# Side-chain edits in a nanobody designed against tRNA pseudouridine synthase A

Target, tRNA pseudouridine synthase A from Acidobacteriota: MTRPYFLRCAYVGSGFSGFQIQTTLRSVQGELWRALRAFDPDAPMPQGTGRTDAGVHARAQGVLVQLARDWDPYRLLAAFNAHLERDVRIMKAQAAPEAFFPRAHAVAKRYVYRIQEGPAEDPFLRPFRWHVHGAAPLDRAAMARAASALVGLHDFSTFRHHECAASSTVKRVHAVRLEGEGPSLDLVFEGNRFLMHMVRIMAGTLVEVGKGRIPAGEMPAILAARDRRRAGITAPPHGLCLEEVWYQARWGVGEPSPWPEEEGLS

Starting nanobody: QVQLVESGGGLVQAGGSLRLSCAASGSTSSIYYTGWYRQAPGKERELVAAIFVLDGSTYYADSVKGRFTISRDNAKNTVYLQMNSLKPEDTAVYYCAAELNNGYDEYWGQGTQVTVSS

A model of the two together, with the target as the first chain:
């Protein structure tokens, strides 16, 4: 006899060992559960939509909680935030349908990988941007051409962590866009699901393209190789932020998806 | 890696019961939750029930709440779905799936047929 609520959760990932509880180290899910139990002592573990790695940020992690009583959403948000440290916050709360299950009902996500170019790391940007050193600016046109090869339904084995044990490496990437002016560059990734470290490895590989170390035209062959050694380094976590998660429209949670709902993706 | 094997499906009359089993082998200490999904002909696959390893909490779809019970035997690394008061609408292929702690990796069984005759 619990009452489900959907939460939009933001966090600065630098203080966390990732989203999910795995050890005694500080995790976002662990902090949310501790805060929840301060006013709902028997509450089950909050359920996220997907993991973010240690040090990865989020503006819009979707979290489902089960409560013992009815709550006004604004009062629930306030109660949660009163028990949280300042590096994690509930930004929005709403009632959720009883059958809603965020991991099964998510349809797409947006990640943004943030880069700062130039000879000196900007101390105001360093918490949220990867400083890419170089004598010359990144070749953003080459990066955009390489990025276009990543769009679509592909086997993304090349861009997964070696410890990734996924039963399927076939994923749909809806978009890879480059945005930004001057020394700031944002790599925007939208897709249905992502493999372990996949966005960070793609970001690292695109930077190698931007440096001229990988020709842009090689990206299709790199993707087809299904060999992690063909990709670039795994970009640092502090440049990555989970910006949005979209759910099947029938559930009435979160923002409307810009992407079609796809059945039976596994 | 994890392998999942379902068993316990079959033909049953409406009002009857079945117990499905999902035996997990391999690197089972990395499992975050195990879920039962079902897919009837011409319909989308839907999550029916799930159980989380860390706190033992459970989820049920509205259509099965009060009739189905998910449970876990830690010693056997097996998850059960006790299905009572079965209806013809419960007829489907039932799949076991396990998601790993990393939140990226999941494994699926091959499925077991449940047929409920009226």
């Amino acid at each position: 006899m619990t009452r489900p609520y959907f939460l939009r959760c933001a966090y600065v990932g630098s203080g966390f060992s990732g989203f999910q509880i795995q050890t005694t180290l500080r995790s976002v899910q662990g902090e949310l559960w501790r805060a929840l139990r301060a006013f709902d002592p028997d509450a089950p573990m909050p359920q996220g939509t997907g993991r973010t790695d240690a040090g990865v940020h989020a503006r819009a992690q979707g979290v489902l909680v089960q409560l013992a009583r009815d709550w006004d959403p604004y009062r629930l948000l306030a109660a949660f935030n009163a028990h949280l440290e300042r590096d994690v916050r509930i930004m929005k709360a709403q009632a959720a349908p009883e059958a809603f299950f965020p991991r099964a009902h998510a349809v797409a996500k947006r990640y943004v990988y943030r880069i700062q170019e130039g000879p000196a790391e900007d101390p105001f940007l360093r918490p949220f941007r990867w400083h890419v050193h170089g004598a010359a600016p990144l070749d953003r046109a080459a990066m955009a051409r390489a990025a276009s090869a990543l769009v679509g339904l592909h086997d993304f084995s090349t861009f997964r962590h070696h410890e990734c044990a996924a039963s399927s490496t076939v994923k749909r990437v809806h978009a890879v866009r480059l945005e930004g002016e001057g020394p700031s560059l944002d790599l925007v990734f939208e897709g249905n699901r992502f493999l372990m470290h996949m966005v960070r490895i793609m970001a690292g590989t695109l930077v190698e393209v931007g440096k001229g170390r990988i020709p842009a035209g090689e990206m299709p062959a790199i993707l087809a190789a299904r060999d992690r050694r063909r990709a670039g380094i795994t970009a640092p976590p502090h440049g990555l932020c989970l910006e949005e998660v979209w759910y099947q429209a029938r559930w009435g949670v979160g923002e409307p998806s810009p992407w079609p709902e796809e059945e039976g993706l596994s | 890696q994890v392998q999942l094997v379902e068993s316990g499906g079959g033909l049953v009359q409406a009002g009857g019961s079945l117990r499905l089993s999902c035996a997990a082998s391999g690197s089972t200490s990395s499992i975050y939750y195990t879920g039962w999904y079902r897919q009837a002909p011409g319909k989308e696959r839907e999550l029916v029930a799930a159980i989380f390893v860390l706190d033992g909490s459970t989820y049920y779809a509205d259509s099965v709440k009060g009739r189905f019970t998910i449970s876990r035997d830690n010693a056997k690394n097996t998850v059960y779905l006790q299905m009572n008061s079965l209806k013809p609408e419960d007829t489907a292929v039932y799949y076991c799936a396990a998601e790993l702690n990393n939140g990226y990796d999941e494994y699926w069984g091959q499925g077991t047929q449940v047929t409920v005759s009226s």

In the starting model, the binder's CDR1 and CDR2 loops lay against target Met45, Phe101 and Arg103, while CDR3 reached Asp53, Ala165 to Ser167 and Arg193 to Met196. Residues are numbered sequentially along each chain, not by an antibody scheme. All structures and binding outcomes were computed, and none was measured. Each candidate was one edit to the current lead, initially the starting nanobody.

## 1. Tyr32 to Ala

Binder Tyr32, in CDR1, packed against target Gln20, Met45 and Arg103 and hydrogen-bonded to Gln29. With Ala in its place, the binder was predicted to fall far behind the current lead. No reliable pose emerged, probably because a methyl group could supply neither the packing nor the hydrogen bond.

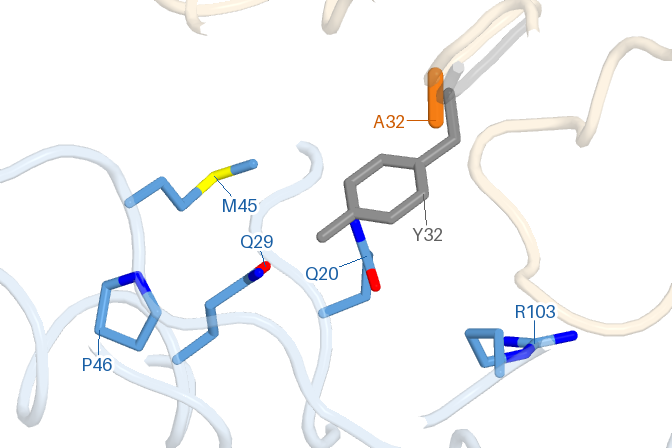
Binder Tyr32 (gray) to Ala (orange), with target residues including Gln20, Gln29 and Met45 in blue. Here and below, any dashes link polar atoms that lie close in one sampled model; only those that persist from model to model count as bonds in the text.

## 2. Tyr59 to Ile

Binder Tyr59, in CDR2, rested on target Phe101. Ile made the binder less sticky in the prediction. It still touched Phe101, but binder Ala50 no longer did, and binder Tyr33 lost target Arg103. A flat ring may have seated this patch better.

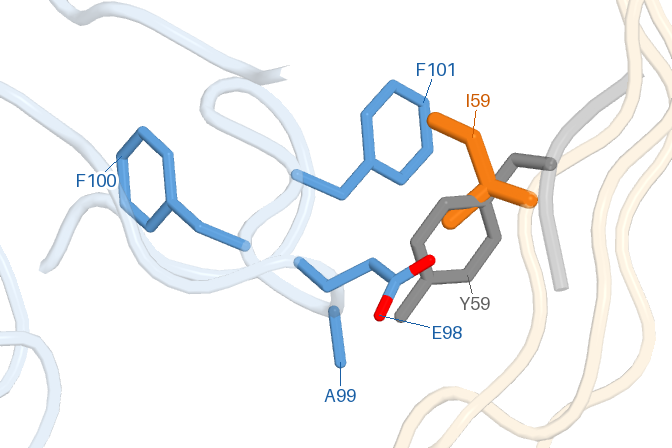
Binder Tyr59 to Ile, near target Phe100 and Phe101.

## 3. Tyr59 to Leu

The same binder tyrosine on target Phe101 was replaced with Leu. Predicted binding deteriorated. Leu kept that contact, but the same Ala50 and Tyr33 contacts disappeared, suggesting that aliphatic bulk was a poor substitute for the ring regardless of branching.

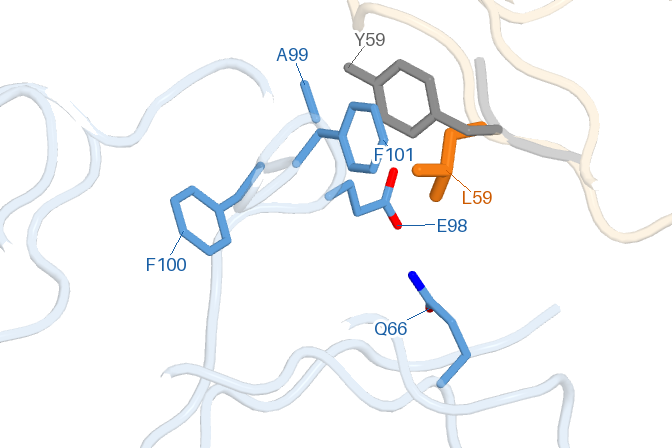
Binder Tyr59 to Leu, near target Gln66 and Phe101.

## 4. Tyr33 to Val

Binder Tyr33, in CDR1, lay against target Phe101 and Arg103. When Val was introduced, modelled binding weakened sharply. The complex could not be placed with confidence, and Val was probably too short to replace a ring, which suits both aromatic and guanidinium neighbors.

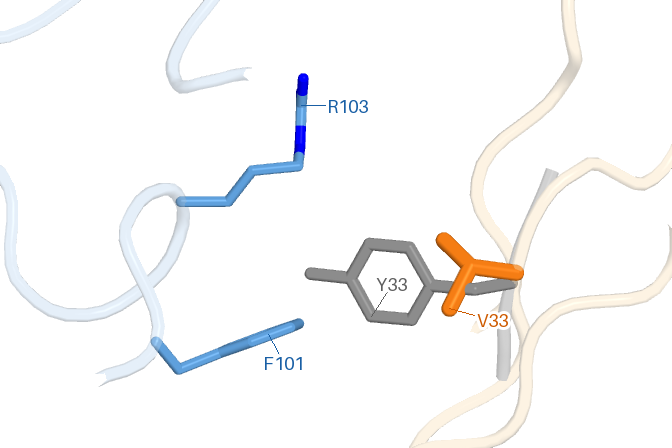
Binder Tyr33 to Val, beside target Phe101 and Arg103.

## 5. Gly103 to Tyr

Binder Gly103, in CDR3, only grazed target Gln20, Arg51, Arg103 and Arg193. Tyr here was a probable wash for predicted binding, and Gly was retained. The ring met target Glu163, Cys164 and Ala165, and its backbone hydrogen-bonded to Arg51. Losing glycine's flexibility may have offset these gains.

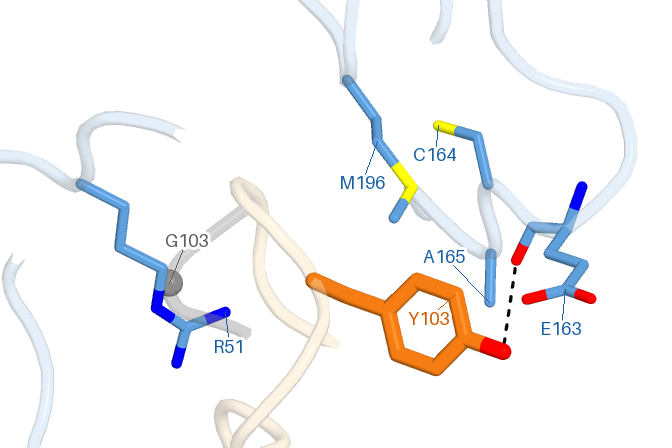
Binder Gly103 to Tyr, with the old binder overlaid on the new pose, near target Arg51 and Glu163 to Ala165.

## 6. Asp105 to Leu

Binder Asp105, in CDR3, packed against target Ala165 and Ala166 and hydrogen-bonded to their backbone. The Leu candidate was predicted to bind more loosely than the current lead. It preserved the packing without the hydrogen bonds, suggesting that this stretch of backbone preferred a polar neighbor.

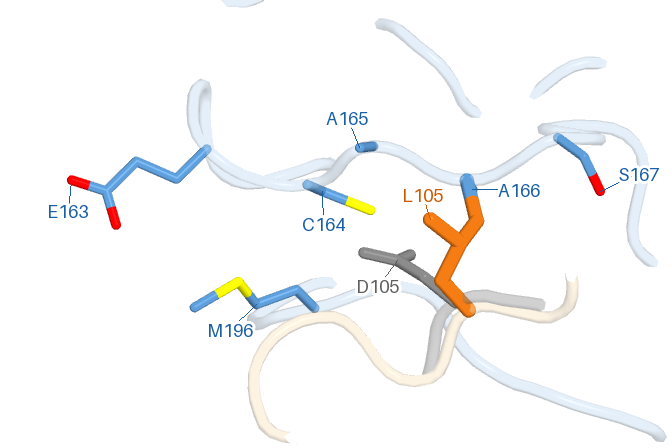
Binder Asp105 to Leu, beside target Ala165 and Ala166.

## 7. Tyr33 to Trp

Binder Tyr33, which contacted target Phe101 and Arg103, was enlarged to Trp. This candidate was expected to track the current lead closely and was not adopted. The new ring touched only Phe101, so a large aromatic side chain appeared to matter more than the exact contacts.

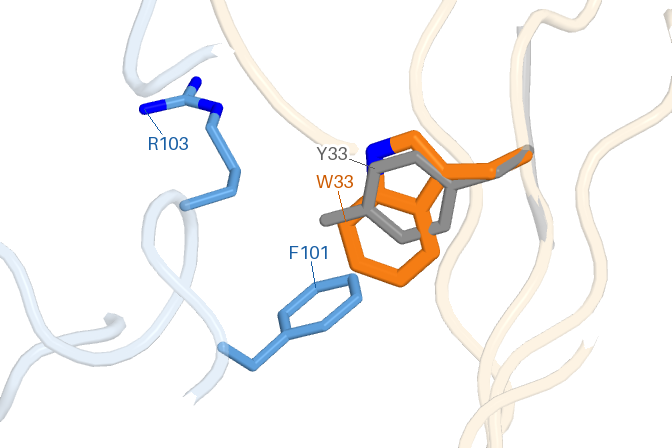
Binder Tyr33 to Trp, beside target Phe101 and Arg103.

## 8. Asn102 to Ile

Binder Asn102, in CDR3, packed against target Met196 alone. Ile rendered the modelled binder stickier, and this candidate became the current lead. Ile102 sat against target Phe19, Gln20, Thr49, Gly50 and Arg51, with backbone hydrogen bonds to Gln20 and Arg51. The hydrogen bonds of binder Leu100 and Asn101 also rearranged. Burying a nonpolar side chain probably settled the loop where its backbone could pair with the target.

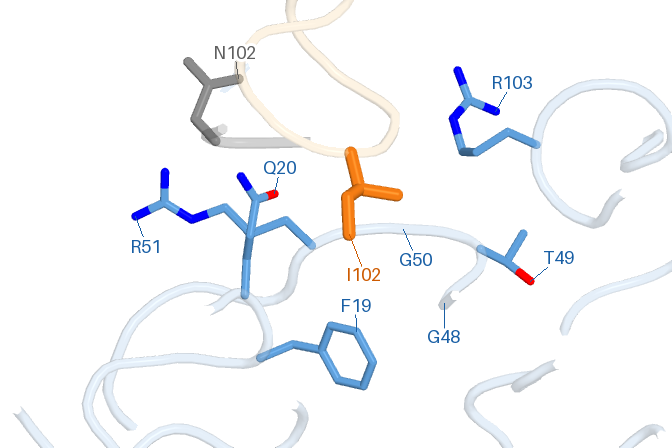
Binder Asn102 to Ile, with the old binder overlaid on the new pose, near target Phe19, Gln20 and Thr49 to Arg51.

## 9. Tyr107 to Leu

Binder Tyr107, at the end of CDR3, contacted target Ala165 and Ser167 and, in the starting model, hydrogen-bonded to the Ala165 backbone. Predicted binding improved with Leu, which joined Ile102 in the current lead. Leu touched only Ala165. The backbone of binder Trp108 gained a hydrogen bond to target Ser167, while binder Asp105 and Glu106 each lost one. A smaller side chain may have eased the fit, although these mixed changes did not clearly explain the gain.

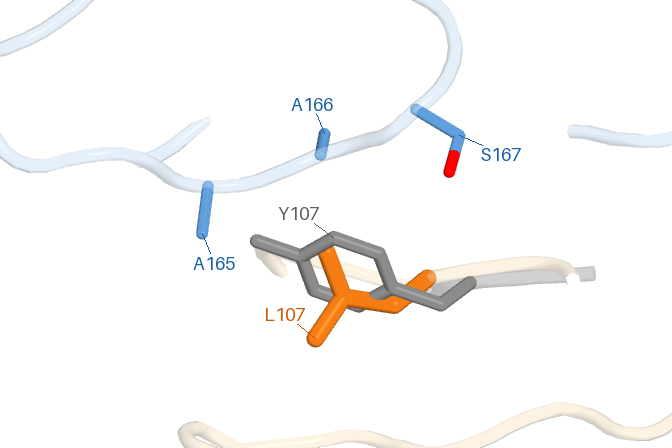
Binder Tyr107 to Leu, beside target Ala165 to Ser167.

## 10. Ser57 to Arg

Binder Ser57, in CDR2, made only glancing contact with target Pro44 and Gln47. Introducing Arg greatly weakened predicted binding. The model gave no dependable pose, possibly because there was little room for a larger side chain.

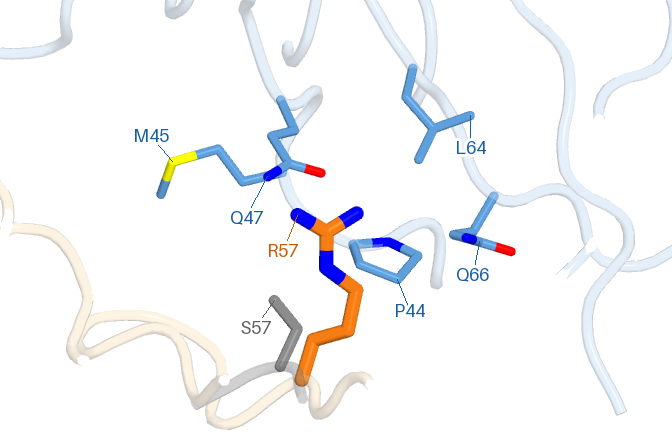
Binder Ser57 to Arg, near target Pro44, Met45 and Gln47.

## 11. Tyr104 to His

Binder Tyr104, in CDR3, packed against target Arg51, Asp53, Leu195 and Met196 and hydrogen-bonded to Asp53 and the Arg51 backbone. His was a probable impairment according to the prediction. Of those contacts it kept only the ones to Arg51, apparently being too short to reach the acid and the hydrophobic pair.

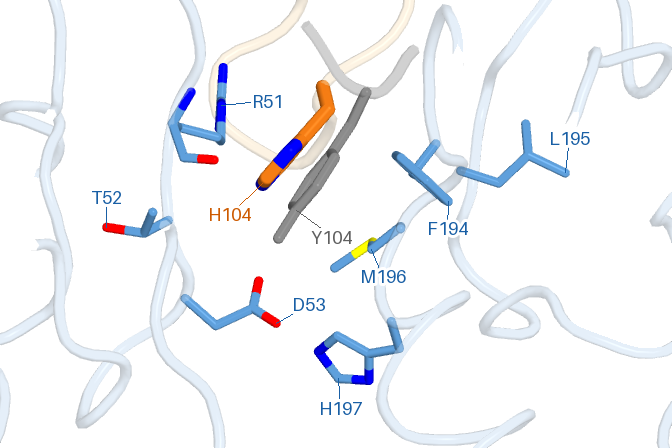
Binder Tyr104 to His, near target Arg51, Asp53, Leu195 and Met196.

## 12. Tyr32 to Phe

In the current lead, binder Tyr32 packed against target Gln20, Gln29 and Met45 and hydrogen-bonded to Gln29 and Gln47. The Phe candidate was a far looser binder by prediction. All three packing contacts survived, but both hydrogen bonds vanished and CDR3 contacts shifted. Since only the hydroxyl had been removed, its bonds to the glutamines were probably central to this position.

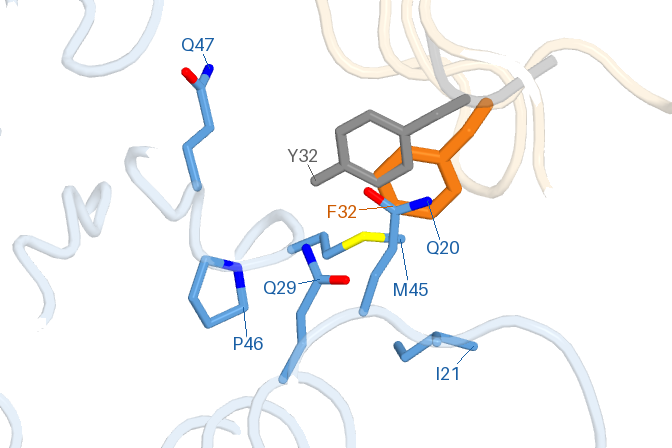
Binder Tyr32 to Phe, among target Gln20, Gln29, Met45 and Gln47.

## 13. Tyr33 to Asp

Binder Tyr33 now rested on target Arg103 alone. With Asp there, the binder was expected to underperform the current lead by a wide margin. No trustworthy pose was found. An acid might have paired with the arginine, but charge apparently could not replace a large ring.

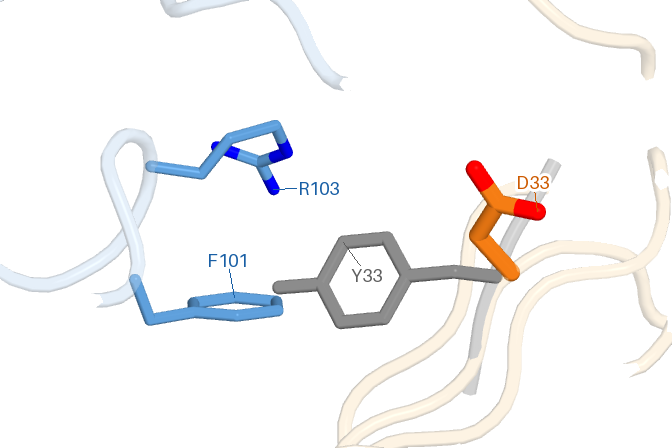
Binder Tyr33 to Asp, with the variant overlaid on the earlier pose, beside target Phe101 and Arg103.

## 14. Asp105 to Val

In the current lead, binder Asp105 lay against target Ala165 and Ala166 without hydrogen bonds. Val made the binder much less sticky in the model. It kept both contacts and added target Cys164, but hydrogen bonds from binder Leu100 to target Gln20 and from binder Asn101 to target Arg51 were lost. As with Leu, polarity seemed preferable, and branching near the backbone may also have disturbed the loop.

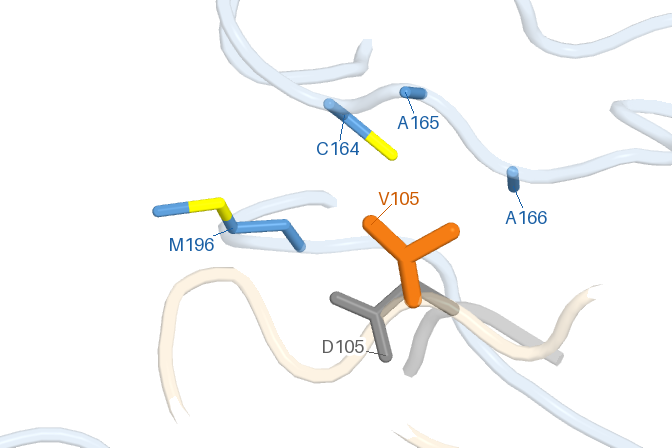
Binder Asp105 to Val, beside target Cys164 to Ala166.

## 15. Ser57 to Ile

Binder Ser57, which brushed target Pro44 and Gln47, was changed to Ile. Computed binding declined. Ile packed against Pro44, but binder Asp55 lost contact with target Trp33. Together with the Arg result, this suggested that added bulk crowded CDR2.

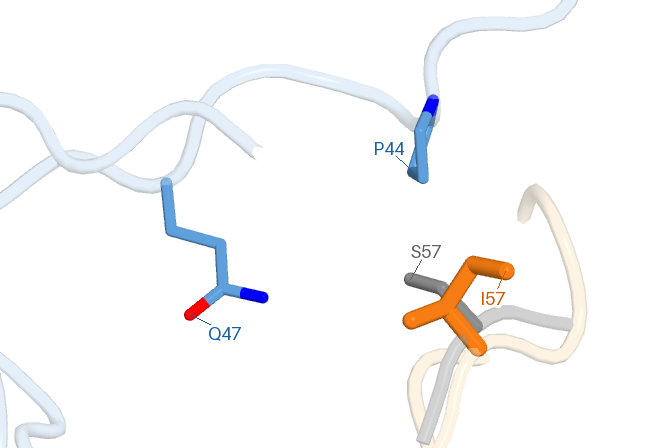
Binder Ser57 to Ile, beside target Pro44 and Gln47.

## 16. Leu54 to Met

Binder Leu54, in CDR2, occupied a hydrophobic patch formed by target Ile21, Trp33 and Met45. When Met was introduced, predicted binding stayed about the same, and Leu was kept. Met reached all three residues, probably covering a similar nonpolar surface.

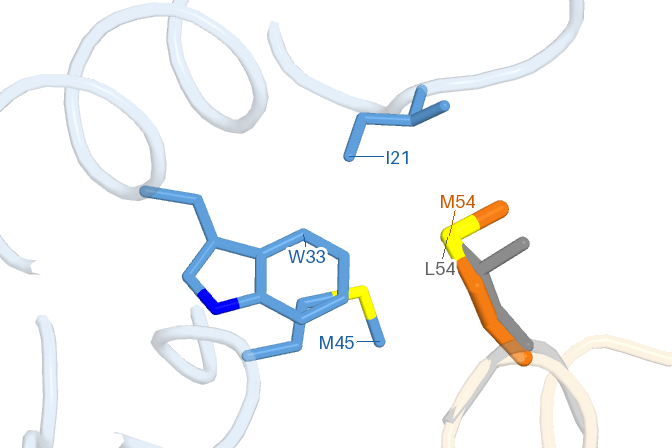
Binder Leu54 to Met, against target Ile21, Trp33 and Met45.

## 17. Leu54 to Ile

Binder Leu54, on target Ile21, Trp33 and Met45, was exchanged for its isomer Ile. The prediction indicated a probable wash, leaving the current lead unchanged. The same three contacts persisted, suggesting that the patch tolerated different hydrophobic shapes of similar size.

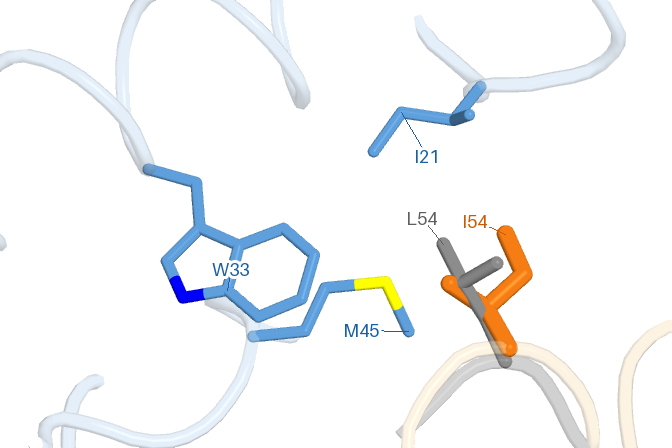
Binder Leu54 to Ile, against target Ile21, Trp33 and Met45.

## Final design and interface preferences

The best design carried Asn102 to Ile and Tyr107 to Leu. It had a confidently modelled interface and was predicted to bind far better than the starting nanobody.

Final sequence: QVQLVESGGGLVQAGGSLRLSCAASGSTSSIYYTGWYRQAPGKERELVAAIFVLDGSTYYADSVKGRFTISRDNAKNTVYLQMNSLKPEDTAVYYCAAELNIGYDELWGQGTQVTVSS

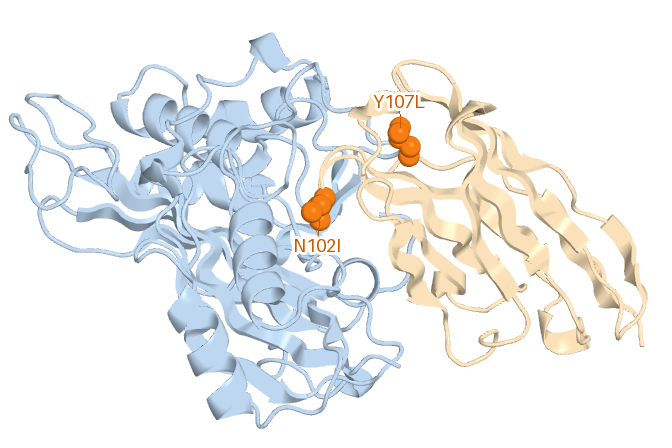
The final complex, with the target in pale blue, the binder in pale orange and the side chains of binder Ile102 and Leu107 as orange spheres.

In CDR1 and CDR2, the predictions favored a set of aromatic side chains. These were Tyr at binder position 32, with its hydroxyl bonded to target Gln29 and Gln47, Tyr or Trp at 33 near target Phe101 and Arg103, and Tyr at 59 on target Phe101. Leu, Met or Ile served about equally at binder position 54, against target Ile21, Trp33 and Met45.

In CDR3, they favored hydrophobic Ile at 102 against target Phe19 and the Thr49 to Gly50 loop, and Tyr at 104 reaching target Asp53, Leu195 and Met196. Beside target Ala165, Asp was preferred at binder position 105 and Leu at 107.

The predictions disfavored removing the hydroxyl at binder position 32, replacing the rings at 33 or 59 with nonaromatic residues, shortening Tyr104, enlarging Ser57 and making position 105 hydrophobic. Added contacts alone did not ensure better predicted binding, as the edits at binder positions 57, 103 and 105 showed.